Antibody Fv mutants against a polymerase nucleotidyl transferase domain-containing protein

Target sequence: MHKLKEISQRKNERKAKLQASSESILIQLKSMGALKIVLFGSLAIGEVDVNSDLDLLVIMPSSRTGKEWMDIIYEKVERKIASDIIVYSLQEFQQKLPSSSFLQNIMQGKVLYEKTA

Starting Fv, heavy chain (HC) and light chain (LC), each numbered sequentially: VH: QVQLQQWGAGLLKPSETLSLTCAVYGVSLDYELLYWIRQPPGKGLEWIGEINSRGSTTYNPSLKSRVTISVDTSKNQFSLKLSSVTAADTAVYYCARPDVEPSPNPGELTFIWGQGTMVTVSS VL: DIQMTQSPSSLSASVGDRVTITCRASQSIFDNLNWYQQKPGKAPKLLIYASDILQSGVPSRFSGSGSGTDFTLTISSLQPEDFATYYCQQLFYAPLTFGQGTKLEIK

Backbone model:
Amino acid sequence: MHKLKEISQRKNERKAKLQASSESILIQLKSMGALKIVLFGSLAIGEVDVNSDLDLLVIMPSSRTGKEWMDIIYEKVERKIASDIIVYSLQEFQQKLPSSSFLQNIMQGKVLYEKTA
Amino acid sequence: QVQLQQWGAGLLKPSETLSLTCAVYGVSLDYELLYWIRQPPGKGLEWIGEINSRGSTTYNPSLKSRVTISVDTSKNQFSLKLSSVTAADTAVYYCARPDVEPSPNPGELTFIWGQGTMVTVSS
Amino acid sequence: DIQMTQSPSSLSASVGDRVTITCRASQSIFDNLNWYQQKPGKAPKLLIYASDILQSGVPSRFSGSGSGTDFTLTISSLQPEDFATYYCQQLFYAPLTFGQGTKLEIK
Repeated sequence: MHKLKEISQRKNERKAKLQASSESILIQLKSMGALKIVLFGSLAIGEVDVNSDLDLLVIMPSSRTGKEWMDIIYEKVERKIASDIIVYSLQEFQQKLPSSSFLQNIMQGKVLYEKTA
Repeated sequence: QVQLQQWGAGLLKPSETLSLTCAVYGVSLDYELLYWIRQPPGKGLEWIGEINSRGSTTYNPSLKSRVTISVDTSKNQFSLKLSSVTAADTAVYYCARPDVEPSPNPGELTFIWGQGTMVTVSS
Repeated sequence: DIQMTQSPSSLSASVGDRVTITCRASQSIFDNLNWYQQKPGKAPKLLIYASDILQSGVPSRFSGSGSGTDFTLTISSLQPEDFATYYCQQLFYAPLTFGQGTKLEIK
């Protein structure tokens, strides 16, 4: 009983840290021109353990490639917890989505932000 | 904190080559996209071309045959060369870049300008 | 390339007037639009970014609106120092492109 309560408390603390970090990253990405941000992985489905990472898909403007945006984001965005941030430009995303089961599965996640056109 | 400084010869004779340099301070060039833009006296802003940090360029079709833009990442410097100048190339020349620094305030995606270099081609 | 078309090309107005300048993009750029003011001999000065956010130090009589393809810069009560040329710029697609400019002159 006491050990199960401690494990549950540590999971809840990890979940809170993941949520706080996602909110901070969201604000920063929006200031950089992000078009859409989707939460996926364990936090999106509520299956957080003490080692869970933050998993985000980010759609950026087509002024740069997704790789260029990803490099900028990993360098300049402050992240307090382990994060897996996948980045596409809008054009790349639109081209790849129809043939990518990986992206189609990610898009079943939680939309944290979507800019209106 | 990011700053652009530009320099180069401001007075040219017809048929000479315009050569300008733009130095970027306060940031690494690994993620830079840089524009060269000019403005003839009394006229609007005309883009000349752009270059990314890997040296890939896109040029204004009307200038493409005469323009070369290059980057030296070891010096954080960009160059513009415009060959075979005429009086029509008299303009203020600017280097500029998008600002992609993150911020807690949404929508701070801005554009940073160099100070400009007046280039006069004598007739 | 994204074509940016400003209207009008020039405008005469009096001090105190409300002035409206429009900018149209050839396809959606969301809110990725800047407005600049330029006076002779000077580099363009950023007024508004992200379509409607006022740059620090810019007077509140300037405002921006729009998203997608249609954008507007408004000066609510024109002042003598506002006579200048105004440009829009899109920052959504490479290459980043400018409108042709709107020259605002004293009537």

Every structure here, and every gain, loss or tie in binding, is computed rather than measured.

1. The starting design has no reliably modelled position on the target, so HC Leu33 and Glu108 have no assignable contacts. How does HC L33F/E108T change predicted binding? Result: It boosts it greatly, and this mutant becomes the parent sequence. HC Phe33, in CDR-H1, packs against target Arg64 and Glu68, while HC Thr108, in CDR-H3, grazes target Ser31. The ring probably suits the long side chains it meets, though losing the glutamate's charge could also contribute.

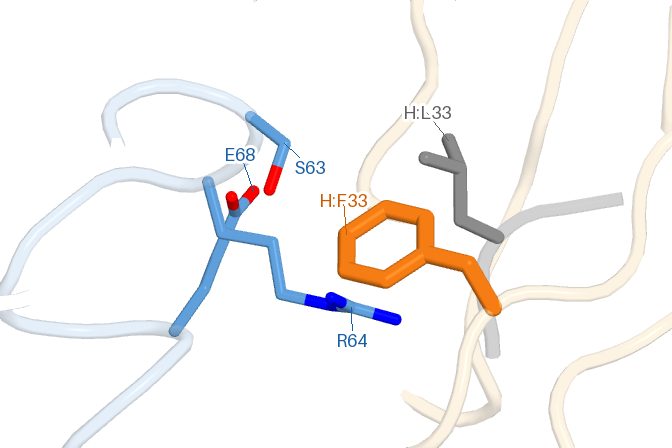
HC L33F beside target Ser63, Arg64 and Glu68, with the old side chain gray, the new one orange and target residues blue. Dashes in these pictures mark polar contacts in a single prediction; a bond that most other predictions lack is treated as absent in the text.

2. HC Asp30 sits near the like charge of target Glu75, and HC Pro98 brushes target Arg64. True or false: HC D30N/P98G is predicted to outperform the parent sequence. Result: False, it underperforms. HC Asn30 grazes target Lys76, HC Gly98 makes no lasting contact, and HC Asp99 gains a salt bridge to target Lys76. Glycine may loosen CDR-H3 enough to outweigh any electrostatic benefit.

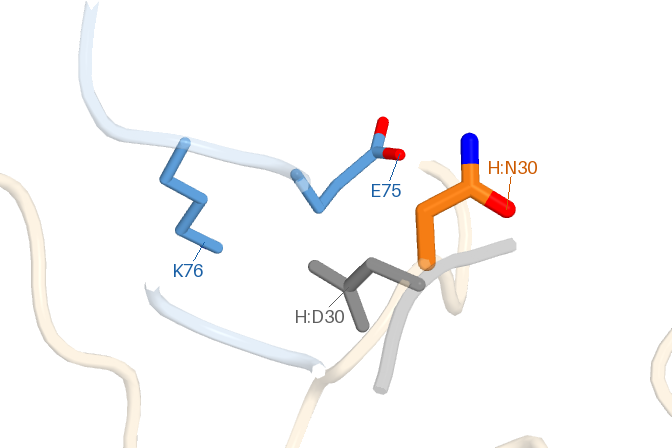
HC D30N with target Glu75 and Lys76.

3. HC Asp30 still lies near target Glu75. LC Phe92, in CDR-L3, packs against target Leu35, Pro61 and Leu90, and its backbone hydrogen-bonds to that of target Ser62 and Ser63. Assess whether HC D30S/LC F92L damages predicted binding. Result: It does, severely, and the model no longer places the antibody reliably. Short, branched leucine may fit this hydrophobic patch poorly, although the HC swap could share the blame.

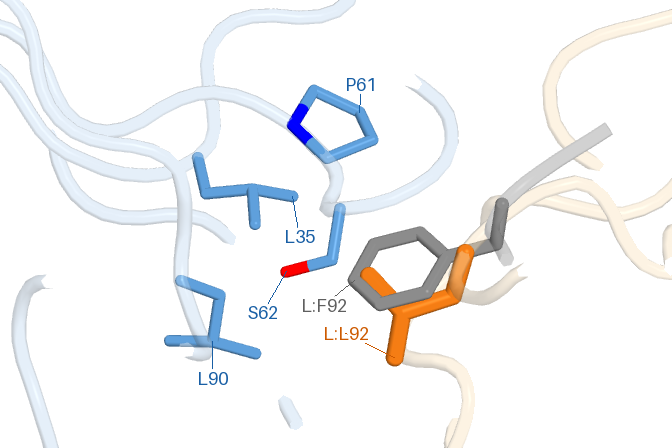
LC F92L with target Leu35, Pro61, Ser62 and Leu90.

4. In CDR-H3, HC Pro104 lightly touches target Ile27, and HC Thr108 target Ser31. Describe how HC P104V/T108V is expected to bind compared with the parent sequence. Result: It is predicted to bind far more weakly, with no dependable docking position. Such faint contacts do not explain the loss; a change in loop shape is one possibility.

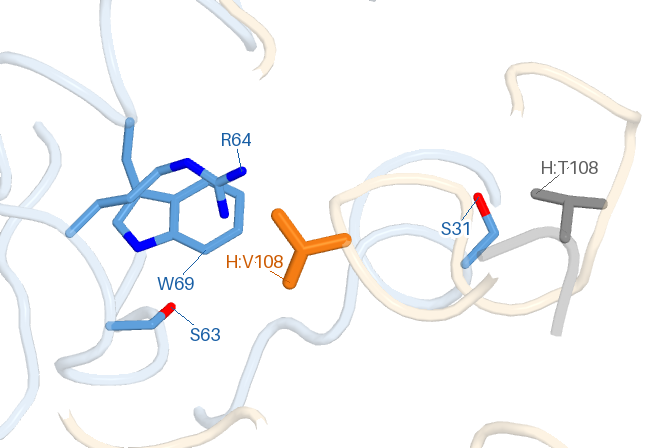
HC T108V laid onto the parent's pose, with target Ser31, Ser63, Arg64 and Trp69.

5. HC Ser103 makes a backbone hydrogen bond to target Ser31, and LC Phe92 covers target Leu35, Pro61 and Leu90. What does HC S103G/LC F92L do to predicted binding? Result: It erodes it sharply, leaving the antibody's placement uncertain. A second large loss involving LC Leu92 strengthens the suspicion against it, but glycine could also unsettle CDR-H3.

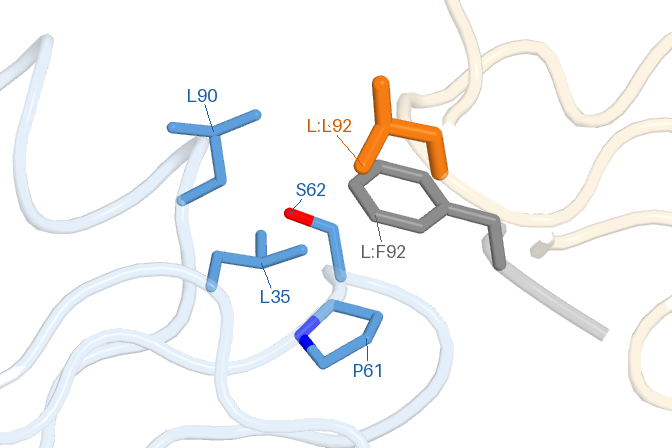
LC F92L amid target Leu35, Pro61, Ser62 and Leu90.

6. HC Asn105 skims target Ile27 and Ser31, while LC Phe92 occupies its hydrophobic patch. True or false: HC N105Y/LC F92M should outperform the parent sequence in the model. Result: True, and it becomes the new parent. LC Met92 retains phenylalanine's packing partners and backbone bonds, while HC Tyr105 only grazes target Ser31. HC Leu109 gains packing on target Met32, and LC Ala94 a backbone bond with target Ser62. Long, flexible methionine may fit where leucine cannot, though neither swap is tested alone.

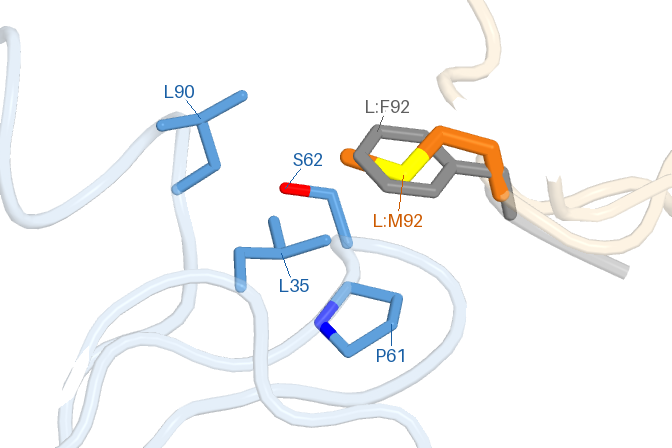
LC F92M with target Leu35, Pro61, Ser62 and Leu90.

7. HC Arg54, in CDR-H2, forms a salt bridge with target Asp71 but also lies near positively charged target Lys67. LC Tyr93 rests on target Ser62 and Gln91. Does HC R54M/LC Y93R damage predicted binding? Result: It does; binding suffers badly, and no trustworthy complex emerges. Losing the salt bridge, the aromatic packing or both probably outweighs any relief from repulsion.

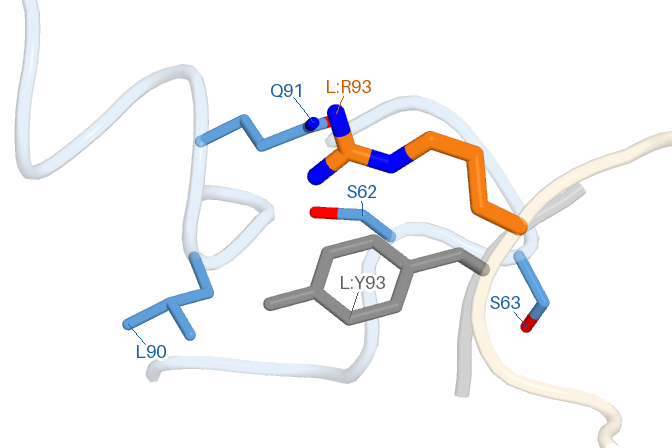
LC Y93R laid onto the parent's pose, with target Ser62, Ser63, Leu90 and Gln91.

8. LC Phe30, in CDR-L1, packs against target Leu35, Leu90, Lys115, Thr116 and Ala117, and LC Leu96 brushes target Ser63. How should LC F30Y/L96R bind compared with the parent sequence? Result: The prediction is much weaker binding, without a settled position on the target. Tyrosine adds only a hydroxyl, so the likelier cause is arginine's bulk and charge close to target Arg64.

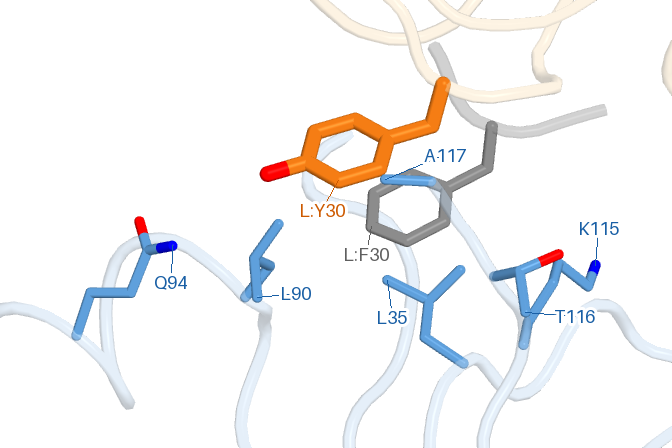
LC F30Y laid onto the parent's pose, with target Leu35, Leu90, Gln94, Lys115, Thr116 and Ala117.

9. LC Phe30 has those same contacts, and nearby LC Asn32 just reaches target Leu35, Pro61 and Lys115. Explain how LC F30Y/N32F changes predicted binding. Result: It boosts it, and the mutant takes over as the parent sequence. LC Tyr30 keeps its predecessor's partners except target Leu90, while LC Phe32 packs against target Gly33, Leu35, Pro61 and Lys115. This fuller nonpolar cover plausibly offsets losses in CDR-H3, where HC Val100 leaves target Trp69 and HC Glu101 gives up its packing and salt bridge with target Lys76. Tolerance of LC Tyr30 here points to L96R as mutant 8's problem.

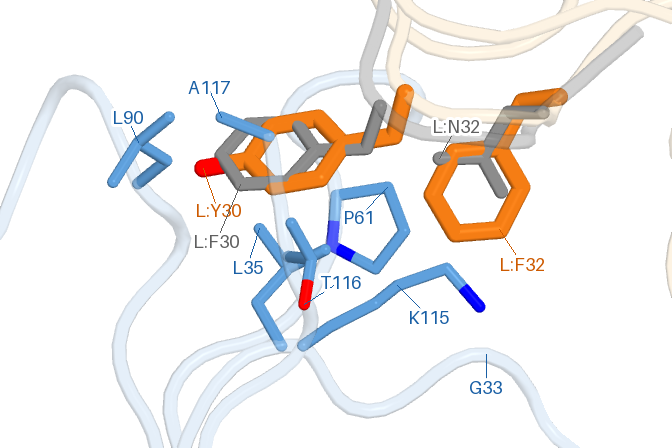
LC F30Y/N32F with target Gly33, Leu35, Pro61, Leu90, Lys115, Thr116 and Ala117.

10. HC Phe33 leans on target Arg64. LC Ala94 packs against target Ser63 and shares a backbone hydrogen bond with target Ser62. True or false: HC F33Y/LC A94R is expected to beat the parent sequence. Result: False, it falls far short. HC Tyr33 packs on target Glu68 instead, and LC Arg94 loses the backbone bond, merely skimming target Ser62 through Thr65 and Gln91. A long, positive side chain probably disrupts the close fit against this loop.

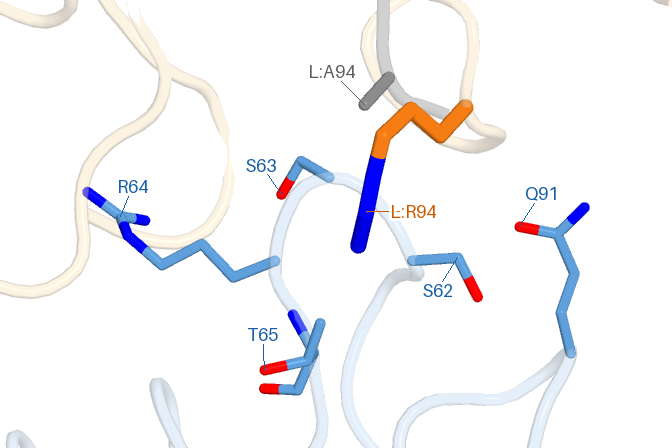
LC A94R with target Ser62, Ser63, Arg64, Thr65 and Gln91.

11. HC Val100 now has no consistent target contact, while LC Ala94 lies against target Ser62 and Ser63. Assess whether HC V100Y/LC A94R harms predicted binding. Result: It does, heavily. HC Tyr100 hydrogen-bonds to target Arg64 and packs against it and target Trp69. LC Arg94 packs on target Ser63 but again lacks the backbone bond, making it the likelier culprit.

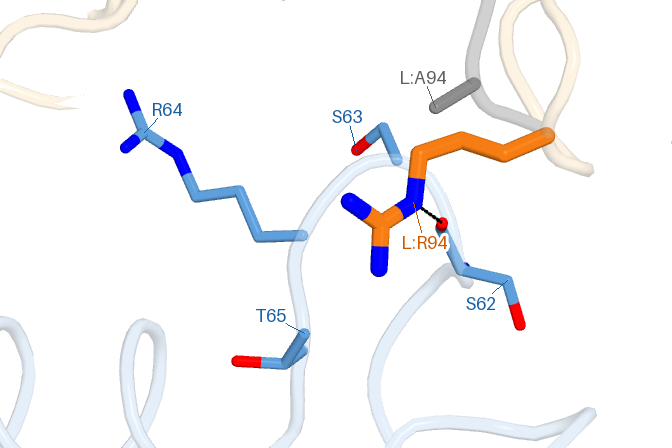
LC A94R with target Ser62, Ser63, Arg64 and Thr65.

12. HC Phe33 packs against target Arg64, and HC Pro104 makes no lasting contact. Describe the predicted binding of HC F33Y/P104L relative to the parent sequence. Result: It binds about as the parent does in the model, and is not carried forward. HC Tyr33 stays on target Arg64, and HC Leu104 grazes target Ser31 and Met32. Either ring seems acceptable at HC 33, which further implicates A94R in mutant 10.

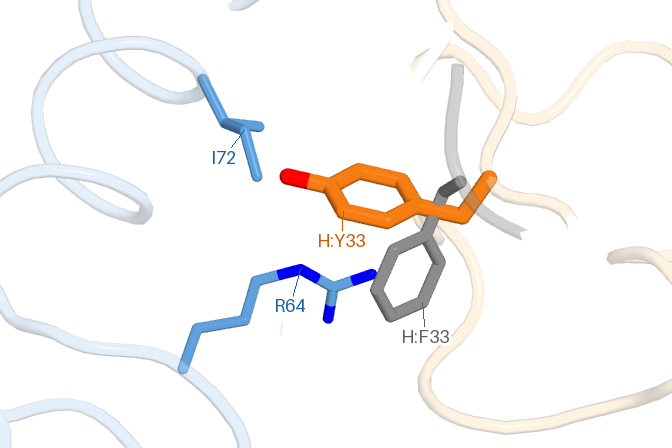
HC F33Y with target Arg64 and Ile72, the parent laid onto the mutant's pose.

13. HC Phe33 rests on target Arg64, and LC Tyr30 on target Leu35, Lys115, Thr116 and Ala117. How does HC F33L/LC Y30H affect predicted binding? Result: It erodes it. HC Leu33 only brushes target Ser63 and Arg64, and LC His30 keeps just target Leu35 and Lys115. Both smaller side chains cover less surface, so either could account for the decline.

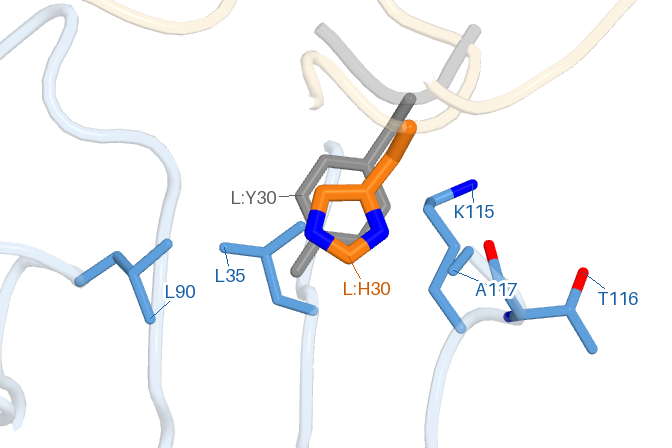
LC Y30H with target Leu35, Leu90, Lys115, Thr116 and Ala117.

14. HC Pro98 grazes target Arg64, and HC Val100 lacks a regular partner. True or false: HC P98T/V100Y would outperform the parent sequence in predicted binding. Result: False, the two roughly tie, and the parent stays. HC Thr98 keeps the light touch, and HC Tyr100 packs against target Arg64 and Trp69. HC Glu101 regains its salt bridge to target Lys76, HC Pro102 packs on target Met32, and HC Ser103 makes a backbone hydrogen bond to target Ser31. The contacts do not explain why these additions bring no gain.

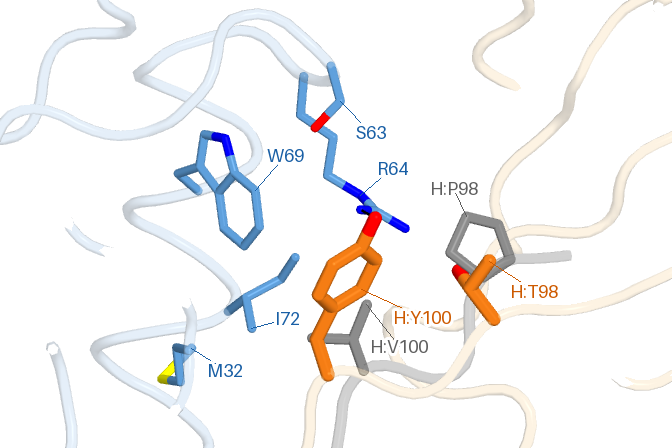
HC P98T/V100Y with target Met32, Ser63, Arg64, Trp69 and Ile72.

15. LC Ser28 just reaches target Ala117, and LC Ala94 has its backbone bond with target Ser62 and packing on Ser63. Assess whether LC S28I/A94Q damages predicted binding. Result: It does; binding suffers. LC Ile28 packs against target Ala117, and HC Tyr105 gains a hydrogen bond to target Lys115. LC Gln94 packs on target Ser63 and hydrogen-bonds to its backbone but, like arginine, loses the bond with target Ser62. That loss may outweigh the additions.

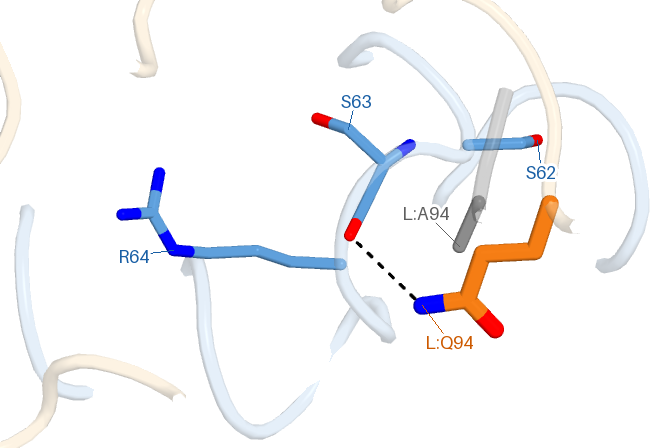
LC A94Q with target Ser62, Ser63 and Arg64.

The best design overall is mutant 9, which carries HC L33F/N105Y/E108T and LC F30Y/N32F/F92M. It is predicted to bind far better than the start, with a confidently modelled interface.

Final sequence: VH: QVQLQQWGAGLLKPSETLSLTCAVYGVSLDYEFLYWIRQPPGKGLEWIGEINSRGSTTYNPSLKSRVTISVDTSKNQFSLKLSSVTAADTAVYYCARPDVEPSPYPGTLTFIWGQGTMVTVSS VL: DIQMTQSPSSLSASVGDRVTITCRASQSIYDFLNWYQQKPGKAPKLLIYASDILQSGVPSRFSGSGSGTDFTLTISSLQPEDFATYYCQQLMYAPLTFGQGTKLEIK

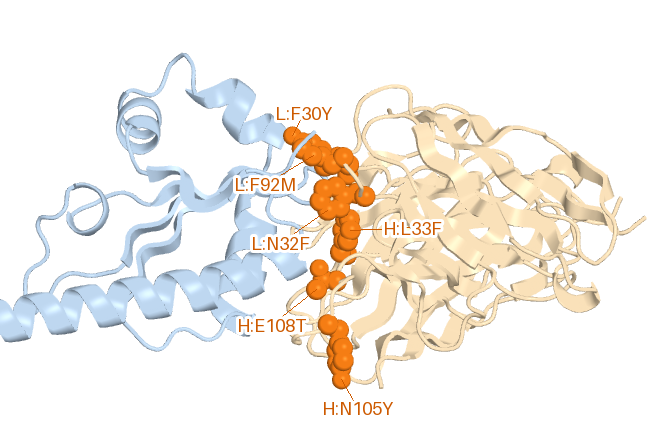
The final complex, with the target pale blue, the antibody pale orange and side chains that differ from the start as orange spheres.

The predictions favor an interface carried mainly by the light chain. Large aromatics at LC 30 and 32 together cover target Leu35, Pro61 and the tail from Lys115 to Ala117, with LC Asp31 forming a salt bridge to target Lys115. Methionine or phenylalanine suits LC 92, against target Leu35, Pro61 and Leu90. LC Tyr93 packs on target Ser62 and Gln91, and a small alanine at LC 94 appears to preserve backbone pairing with the target's Ser62 loop. On the heavy chain, the models favor phenylalanine or tyrosine at HC 33 against target Arg64, and retain HC Tyr31 on target Ile72.

Because every swap is tested with a partner, the cautions are inferences. The predictions disfavor arginine at LC 93, 94 or 96, glutamine at LC 94, leucine at LC 92, smaller side chains at HC 33 or LC 30, and glycine at HC 98 or 103. Neither removing the charge of HC Asp30 nor adding CDR-H3 contacts to the best design brings a computed gain in the combinations tried.